Reading a nanobody interface on the quinol monooxygenase YgiN

The binder covered a mostly helical surface of the bacterial quinol monooxygenase YgiN. One helical stretch, with small nonpolar side chains set among polar and acidic ones, formed most of the site, bordered by a strand on one side and by more helix on the other. The binder was a nanobody, a single antibody domain with three variable loops called CDR1, CDR2 and CDR3. All structures and binding outcomes here were computed, and none was measured.

Target sequence: MFHIMVLLKVKNPRDIDTVATLLAQVSAVTLEEESCCKKLDVYHSQVDPNLFVLVEQWDKKEDWEAHRNERAFKEIYQPQVLPLVEREPHISELISTPRSL

Starting nanobody sequence: EVQLVESGGGLVQAGDSLRLSCTASGRRFSALPRAWFRQAPGKEREFVSVIFQYGGRTDYADSVRGRFSISADSAKNTVYLQMNSLKPEDTAVYYCAVVLETGPGLSPEDFKSFHWGQGTQVTVSS

Predicted structure:
């Protein structure tokens, strides 16, 4: 299981609602079309309105790298989201989940 | 899987009002835009209205602007189309859809349908 958290800071506050809509589209399309993606949750910070956090789980790192060839990345994330945000990726290890689902 | 269920269609007279409802069977796509399209007999399916669930922005086809109003009740996972001052040319099957915004306009090319409802008939008599 490959885990990554991505911080996306919106450059211009006028784009916040646009980024939120686009990230919801990325999440929906990725989970519909890419079976190796197990989670792509989008959080909008209630403290910093410019901050979105993606919580992602993939079967393998190679599957996460291959995502760049898929519709959600090529048509939505790269051309429409990335120009509007500053990206800070955090490849992560899950160290605790006391309430396992 | 998401299912979209439209309701509220019927037979009315010109000048009447009607409210359509579109309820999704889950919250999987609750943040995606929800749209209404319609298809009149012998015509192609055309865009009517859209609501962007995040931020609440709305838009309308010119033919219905000022007469139709789209709204959402997020607690019920339901989107409404209030149709006022109905005309015979509004007669169509009305479809609810979850859509992806792909362009800046109001044409079907600017909204790619992701999931469709089954449709509800609206008939407006003279």
């Amino acid at each position: 299981m490959f885990h990554i958290m991505v911080l996306l800071k919106v450059k211009n506050p006028r784009d916040i609602d646009t980024v939120a809509t686009l990230l919801a589209q990325v999440s929906a399309v990725t989970l519909e079309e890419e079976s190796c993606c197990k989670k792509l949750d989008v959080y909008h910070s209630q403290v910093d309105p410019n901050l979105f956090v993606l919580v992602e789980q993939w079967d393998k790192k190679e599957d996460w790298e291959a995502h760049r060839n898929e519709r959600a990345f090529k048509e939505i994330y790269q051309p429409q989201v990335l120009p509007l945000v500053e990206r800070e990726p955090h490849i992560s290890e899950l160290i605790s989940t006391p309430r396992s689902l | 899987e998401v299912q979209l269920v439209e309701s509220g269609g019927g037979l009315v007279q010109a000048g009447d009002s009607l409210r359509l409802s579109c309820t999704a069977s889950g919250r999987r796509f609750s943040a995606l835009p929800r749209a209404w399209f319609r298809q009149a007999p012998g015509k192609e399916r055309e865009f009517v209205s859209v609501i962007f669930q995040y931020g609440g922005r709305t838009d309308y086809a010119d033919s219905v602007r000022g007469r139709f109003s789209i709204s959402a009740d997020s607690a019920k996972n339901t989107v409404y189309l209030q149709m006022n001052s109905l005309k015979p040319e509004d007669t169509a099957v009305y479809y609810c859809a979850v859509v992806l915004e792909t362009g800046p306009g109001l044409s079907p090319e600017d909204f790619k349908s992701f999931h469709w409802g089954q449709g509800t008939q609206v008939t407006v008599s003279s």

Residues are numbered sequentially along each chain, without an antibody numbering scheme. In the starting model, the binder's CDR1 laid F29, L32 and P33 along the target helix, between target residues T21 and A28. CDR2 reached the target's D17, A20 and H44, and CDR3 covered its Q25, A28, V29 and E32. Each variant was made from the best design up to that point, called the parent sequence, and was compared with it.

The predicted binding outcome for P33Q, with the parent sequence as the point of comparison, was a large loss. In the parent, this CDR1 proline rested against the target's T21. With glutamine there, the binder could not be placed reliably on the target, so there were no new contacts to interpret. Proline offers a compact nonpolar ring and restricts the backbone, and a flexible, polar glutamine probably gave up both advantages.

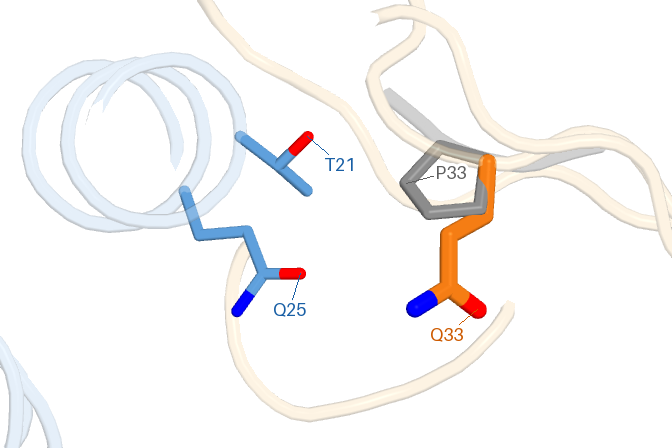
P33Q is laid onto the earlier design's pose near target T21 and Q25, with the old side chain gray, the new one orange and the target's residues blue. These views use one predicted model apiece and draw its polar contacts as dashes; the description keeps to bonds found in a majority of the models.

With F29M in place, the parent sequence was predicted to be roughly matched as a binder of the target. The phenylalanine in CDR1 had packed against the target's A28, whereas methionine only grazed it. Elsewhere, binder K112 gained a salt bridge with target E75. The two changes may have offset each other, or the packing on A28 may have mattered little. The parent kept F29.

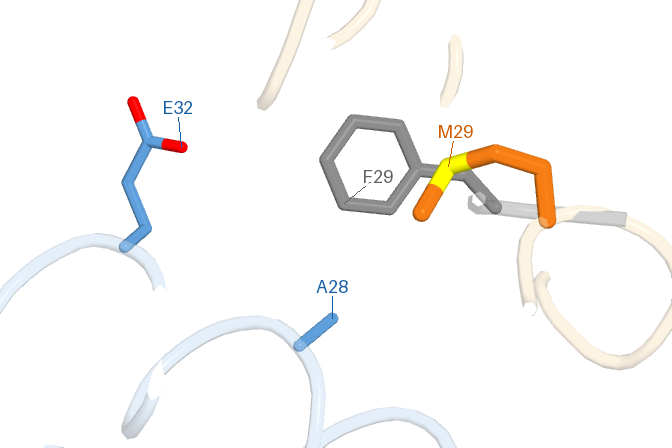
F29M is shown with target residues A28 and E32.

In the P33K variant, the binder's predicted hold on the target was much weaker. The proline's contact with target T21 gave way to a model with no dependable binding position. Lysine is long and charged, and like glutamine it frees a backbone that proline had restrained. The two results together suggested that this part of CDR1 needed proline's shape, its stiffness or both.

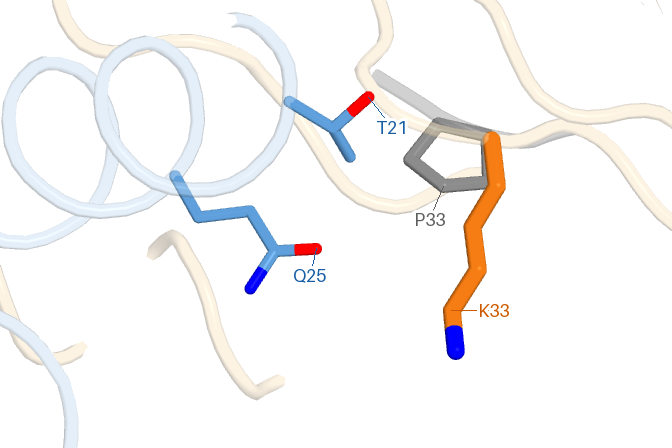
P33K is overlaid on the earlier design's pose beside target T21 and Q25.

The computed binding call for Y54S against the target was a large loss. This CDR2 tyrosine had lain against the target's D17, A20 and H44, and had also formed a hydrogen bond to H44. The serine variant found no convincing placement. Serine retains a hydroxyl but holds it close to the backbone, so it could presumably neither span the distance to H44 nor cover the surface that the ring had covered.

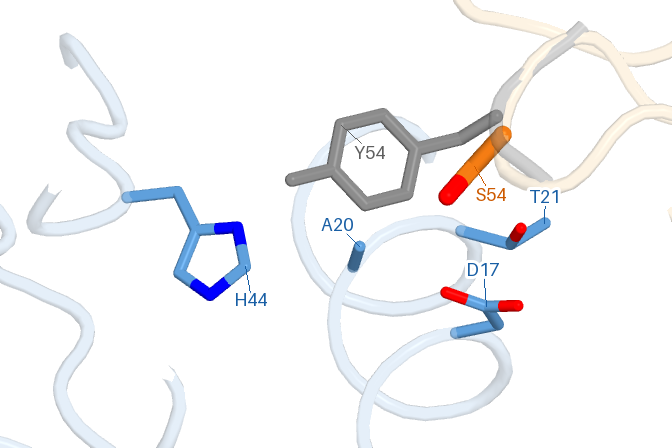
Y54S is superimposed on the earlier design's pose, with target D17, A20, T21 and H44.

The Y54L variant was predicted to engage the target far less strongly than the parent sequence did. Again, no trustworthy arrangement replaced the tyrosine's contacts with target D17, A20 and H44. Leucine restores much of the nonpolar bulk that serine lacks, but it is branched where tyrosine is flat, and it has no polar group. Hydrophobic bulk alone was apparently not enough here.

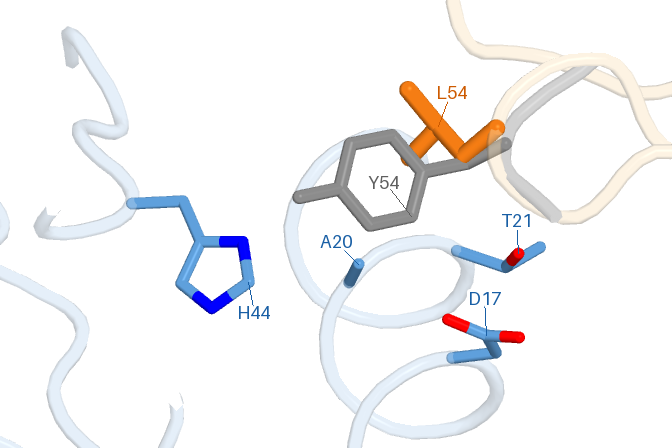
Y54L is set on the earlier design's pose among target D17, A20, T21 and H44.

For L100T, the modelled binding outcome relative to the parent sequence was a loss. The leucine in CDR3 had packed against the target's Q25 and V29, and with threonine the binder's position became uncertain. Threonine is shorter and more polar, and it branches next to the backbone. It probably made a poorer partner for the methyl groups of V29 and the nonpolar stem of Q25.

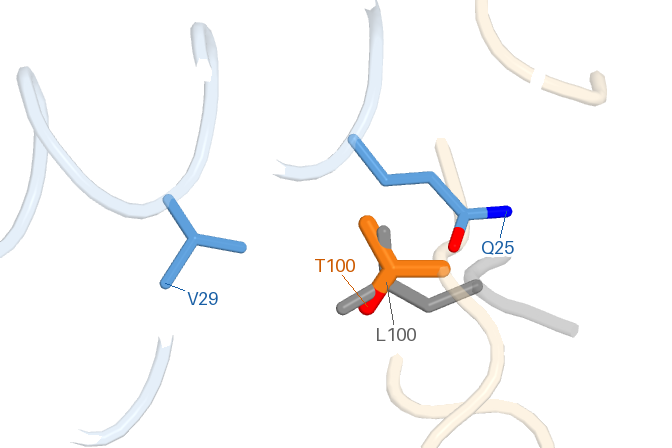
L100T is shown with target residues Q25 and V29.

With L100W, the parent sequence was expected to remain much the better binder of the target. The leucine's packing on target Q25 and V29 again had no reliable counterpart in the variant. Tryptophan is hydrophobic too, but its rigid double ring takes up far more room. Since a smaller and a larger residue had both done worse, the position seemed to call for a particular size and shape.

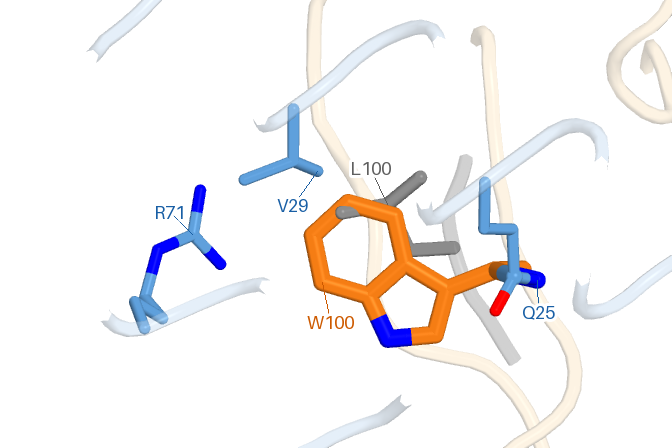
L100W is shown with target residues Q25, V29 and R71.

In the Y54N variant, the computed grip on the target was far weaker. Asparagine can both donate and accept hydrogen bonds, yet it yielded no settled complex in which to replace the tyrosine's bond to target H44 or its packing on D17 and A20. Serine, leucine and asparagine differ widely in polarity, but all lack an aromatic ring, which made the ring the likeliest missing feature.

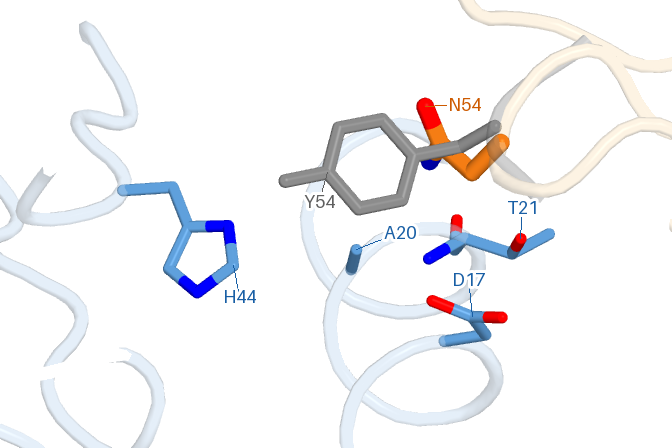
Y54N is laid onto the earlier design's pose near target D17, A20, T21 and H44.

The predicted binding call for E101I against the target was a gain. Glutamate and isoleucine at this CDR3 position both made a backbone hydrogen bond to the target's Q25, so that bond did not account for the difference. Elsewhere in the loop, binder H115 gained a hydrogen bond to target E32. Removing a negative charge may have helped on a surface bearing the acidic E32 and E75, and the branched isoleucine may also have steadied the loop. E101I was carried forward into the parent sequence.

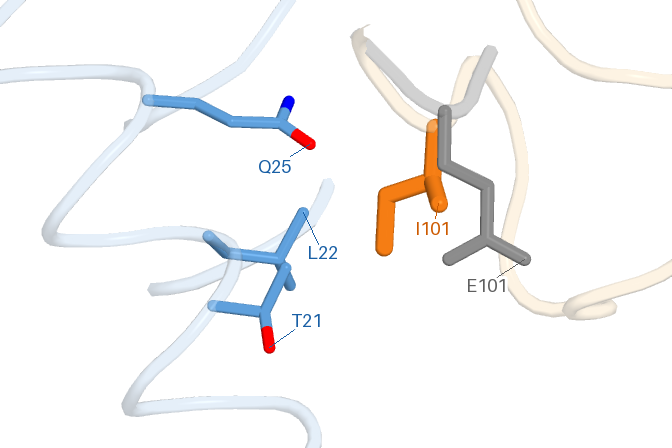
E101I is shown with target residues T21, L22 and Q25.

The F111P variant was predicted to engage the target more strongly than this new parent did. Neither the phenylalanine nor the proline at this CDR3 position touched the target consistently. Other binder residues did gain contacts: T102 formed a hydrogen bond to target Q25, and K112 made a backbone hydrogen bond to target R71. The effect therefore looked indirect, perhaps because proline held the loop in a shape that presented these residues better. The parent sequence now carried both E101I and F111P.

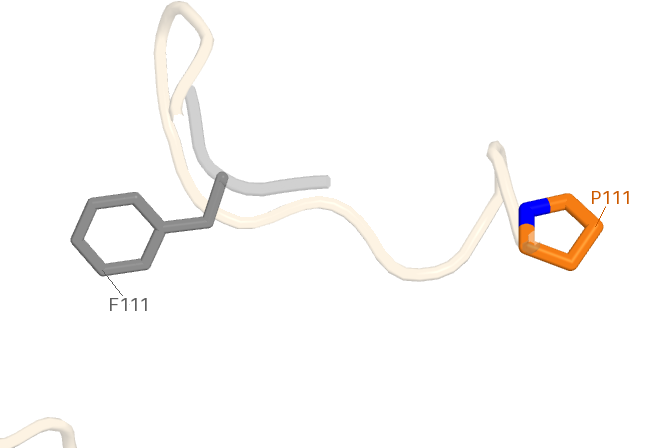
F111P is shown with the old binder laid onto the new pose, and no target residue is close enough to be drawn.

Set against that parent, the computed binding outcome for F52Y was about even. The phenylalanine in CDR2 only brushed the target's T21, and tyrosine did the same. The edit kept the ring and added a hydroxyl that found no partner on the target, which was consistent with a position at the margin of the interface. F52 was retained.

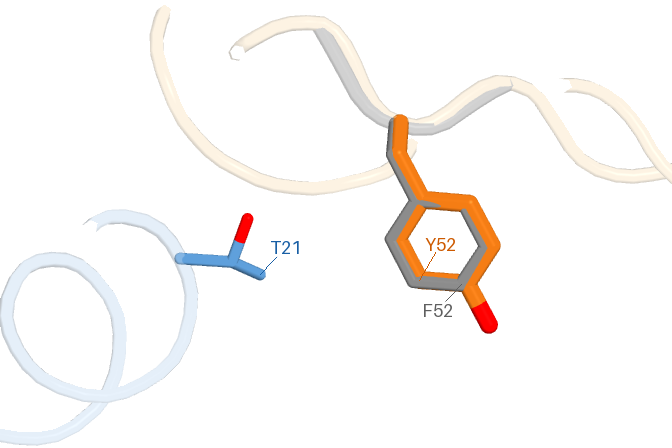
F52Y is shown beside target residue T21.

With G105S, the parent sequence was expected to be more or less equalled as a binder. Neither residue at this CDR3 position made lasting contact with the target. Glycine can adopt backbone angles that are difficult for other residues, but the loop evidently accommodated a small side chain here. The edit was not carried forward.

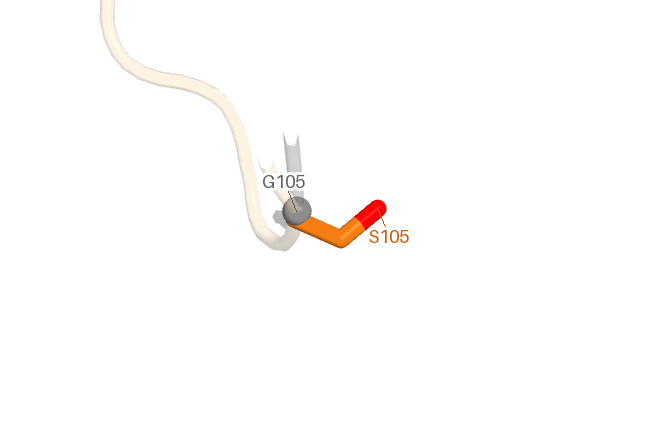
G105S is shown with no target residue near enough to draw.

In the Y54H variant, the binder's modelled hold on the target was essentially unchanged. In the current parent, the tyrosine packed against target D17 and A20 and hydrogen-bonded to H44. Histidine kept only the packing on A20, and binder H115 also lost its hydrogen bond to target E32. The contacts alone did not explain why these losses cost so little. Histidine is flat and aromatic, which fitted the idea that a ring mattered more than the bond to H44. However, the earlier edits at this position were made before CDR3 changed, so the improved loop might also have cushioned this one. The parent kept Y54.

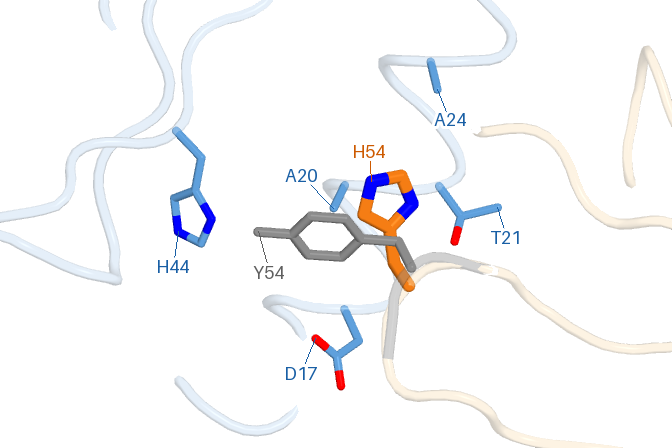
Y54H is shown with target residues D17, A20, T21, A24 and H44.

The modelled binding call for L100Y against the target was a loss. In this parent, the leucine made only glancing contact with target Q25, V29, E32, R71 and I76. Tyrosine packed against Q25, V29, R71 and I76 and added a hydrogen bond to E75. Elsewhere, however, the binder lost the packing of F29 on target A28, the backbone hydrogen bond between T102 and target Q80, and the hydrogen bond from H115 to target E32. The larger ring appeared to gain its own contacts by displacing other parts of the binder, a reading that also suited the tryptophan result. L100 stayed.

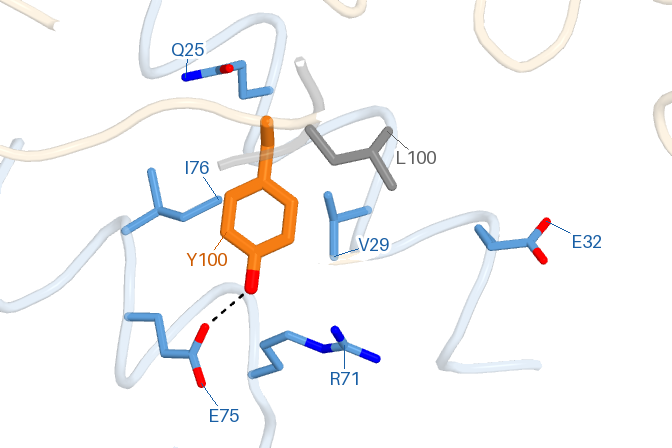
L100Y is shown among target residues Q25, V29, E32, R71, E75 and I76.

The V99H variant was predicted to bind the target far less strongly than the parent sequence did. This CDR3 valine had made a backbone hydrogen bond to the target's Q25, whereas histidine lost the bond and scarcely reached Q25. The neighboring binder residue L100 gained packing on target V29, but that did not compensate. A side chain can influence where its own backbone lies, and the bulkier, more polar histidine probably shifted this segment out of position. V99 was kept.

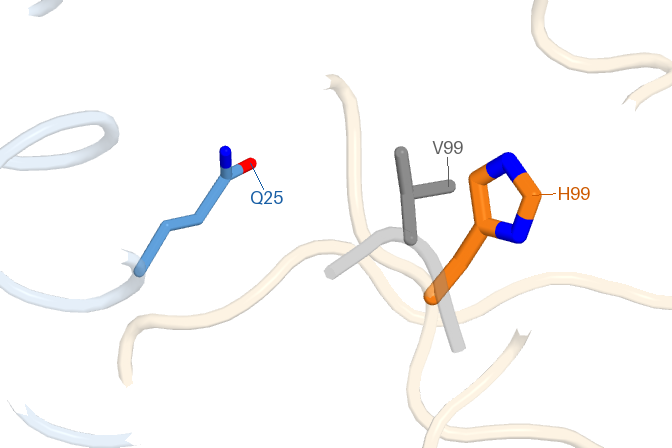
V99H is shown beside target residue Q25.

For E109S, the predicted binding outcome in comparison with the parent sequence was a wash. Neither glutamate nor serine at this CDR3 position had a persistent contact with the target, although binder H115 gained some packing against target E32. Removing a negative charge was thus not helpful everywhere in the loop, and any benefit presumably depended on how close the charge lay to the target. The edit was not adopted.

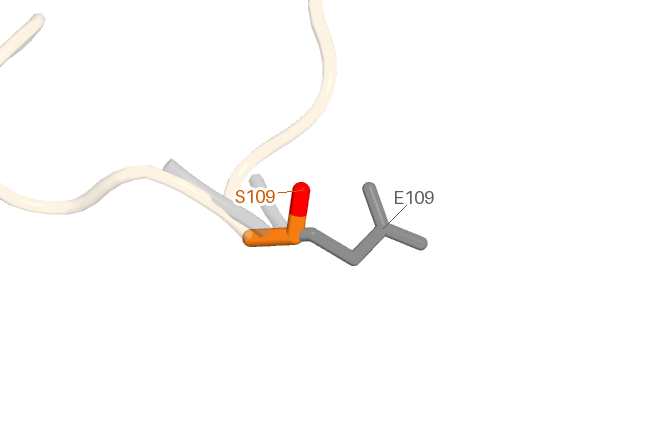
E109S is shown with no target residue close enough to include.

The best design overall was the starting nanobody with E101I and F111P. It was predicted to bind far better than the start, although its modelled interface was only moderately certain.

Final nanobody sequence: EVQLVESGGGLVQAGDSLRLSCTASGRRFSALPRAWFRQAPGKEREFVSVIFQYGGRTDYADSVRGRFSISADSAKNTVYLQMNSLKPEDTAVYYCAVVLITGPGLSPEDPKSFHWGQGTQVTVSS

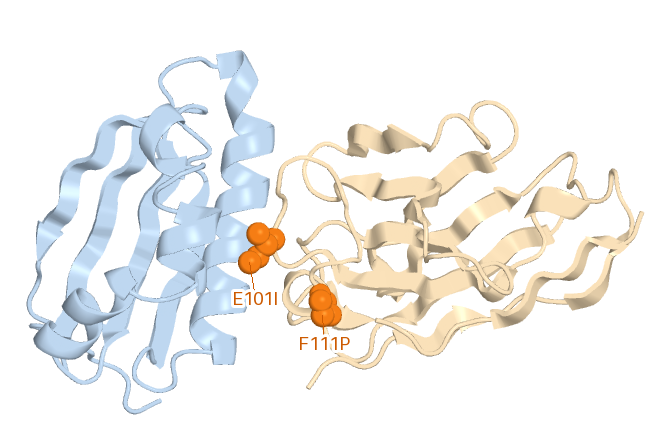
The whole final complex is shown with the target pale blue, the binder pale orange and the side chains that differ from the start as orange spheres.

The predictions favored a binder that covered the target helix with closely fitting, largely nonpolar side chains. In CDR1, P33 lay against target T21 and Q25, L32 against A24 and Q25, and F29 against A28, where methionine also served. In CDR2, position 54 appeared to need an aromatic ring over the target's A20, with tyrosine also reaching D17 and H44.

In CDR3, the models favored a compact V99, whose backbone bonded to target Q25, a medium-sized leucine at 100, and a nonpolar isoleucine at 101, which in the final complex packed against target R71, E75 and I76. Proline at 111 seemed to help through loop shape. Hydrogen bonds completed the interface, from binder T102 to target Q25 and Q80, from the K112 backbone to R71, and from H115 to E32, although those binder residues were never varied. Binder positions 52, 105 and 109 tolerated the edits tried. The predictions argued against long polar side chains at 33, nonaromatic ones at 54, histidine at 99, threonine or large rings at 100, and a return to glutamate at 101.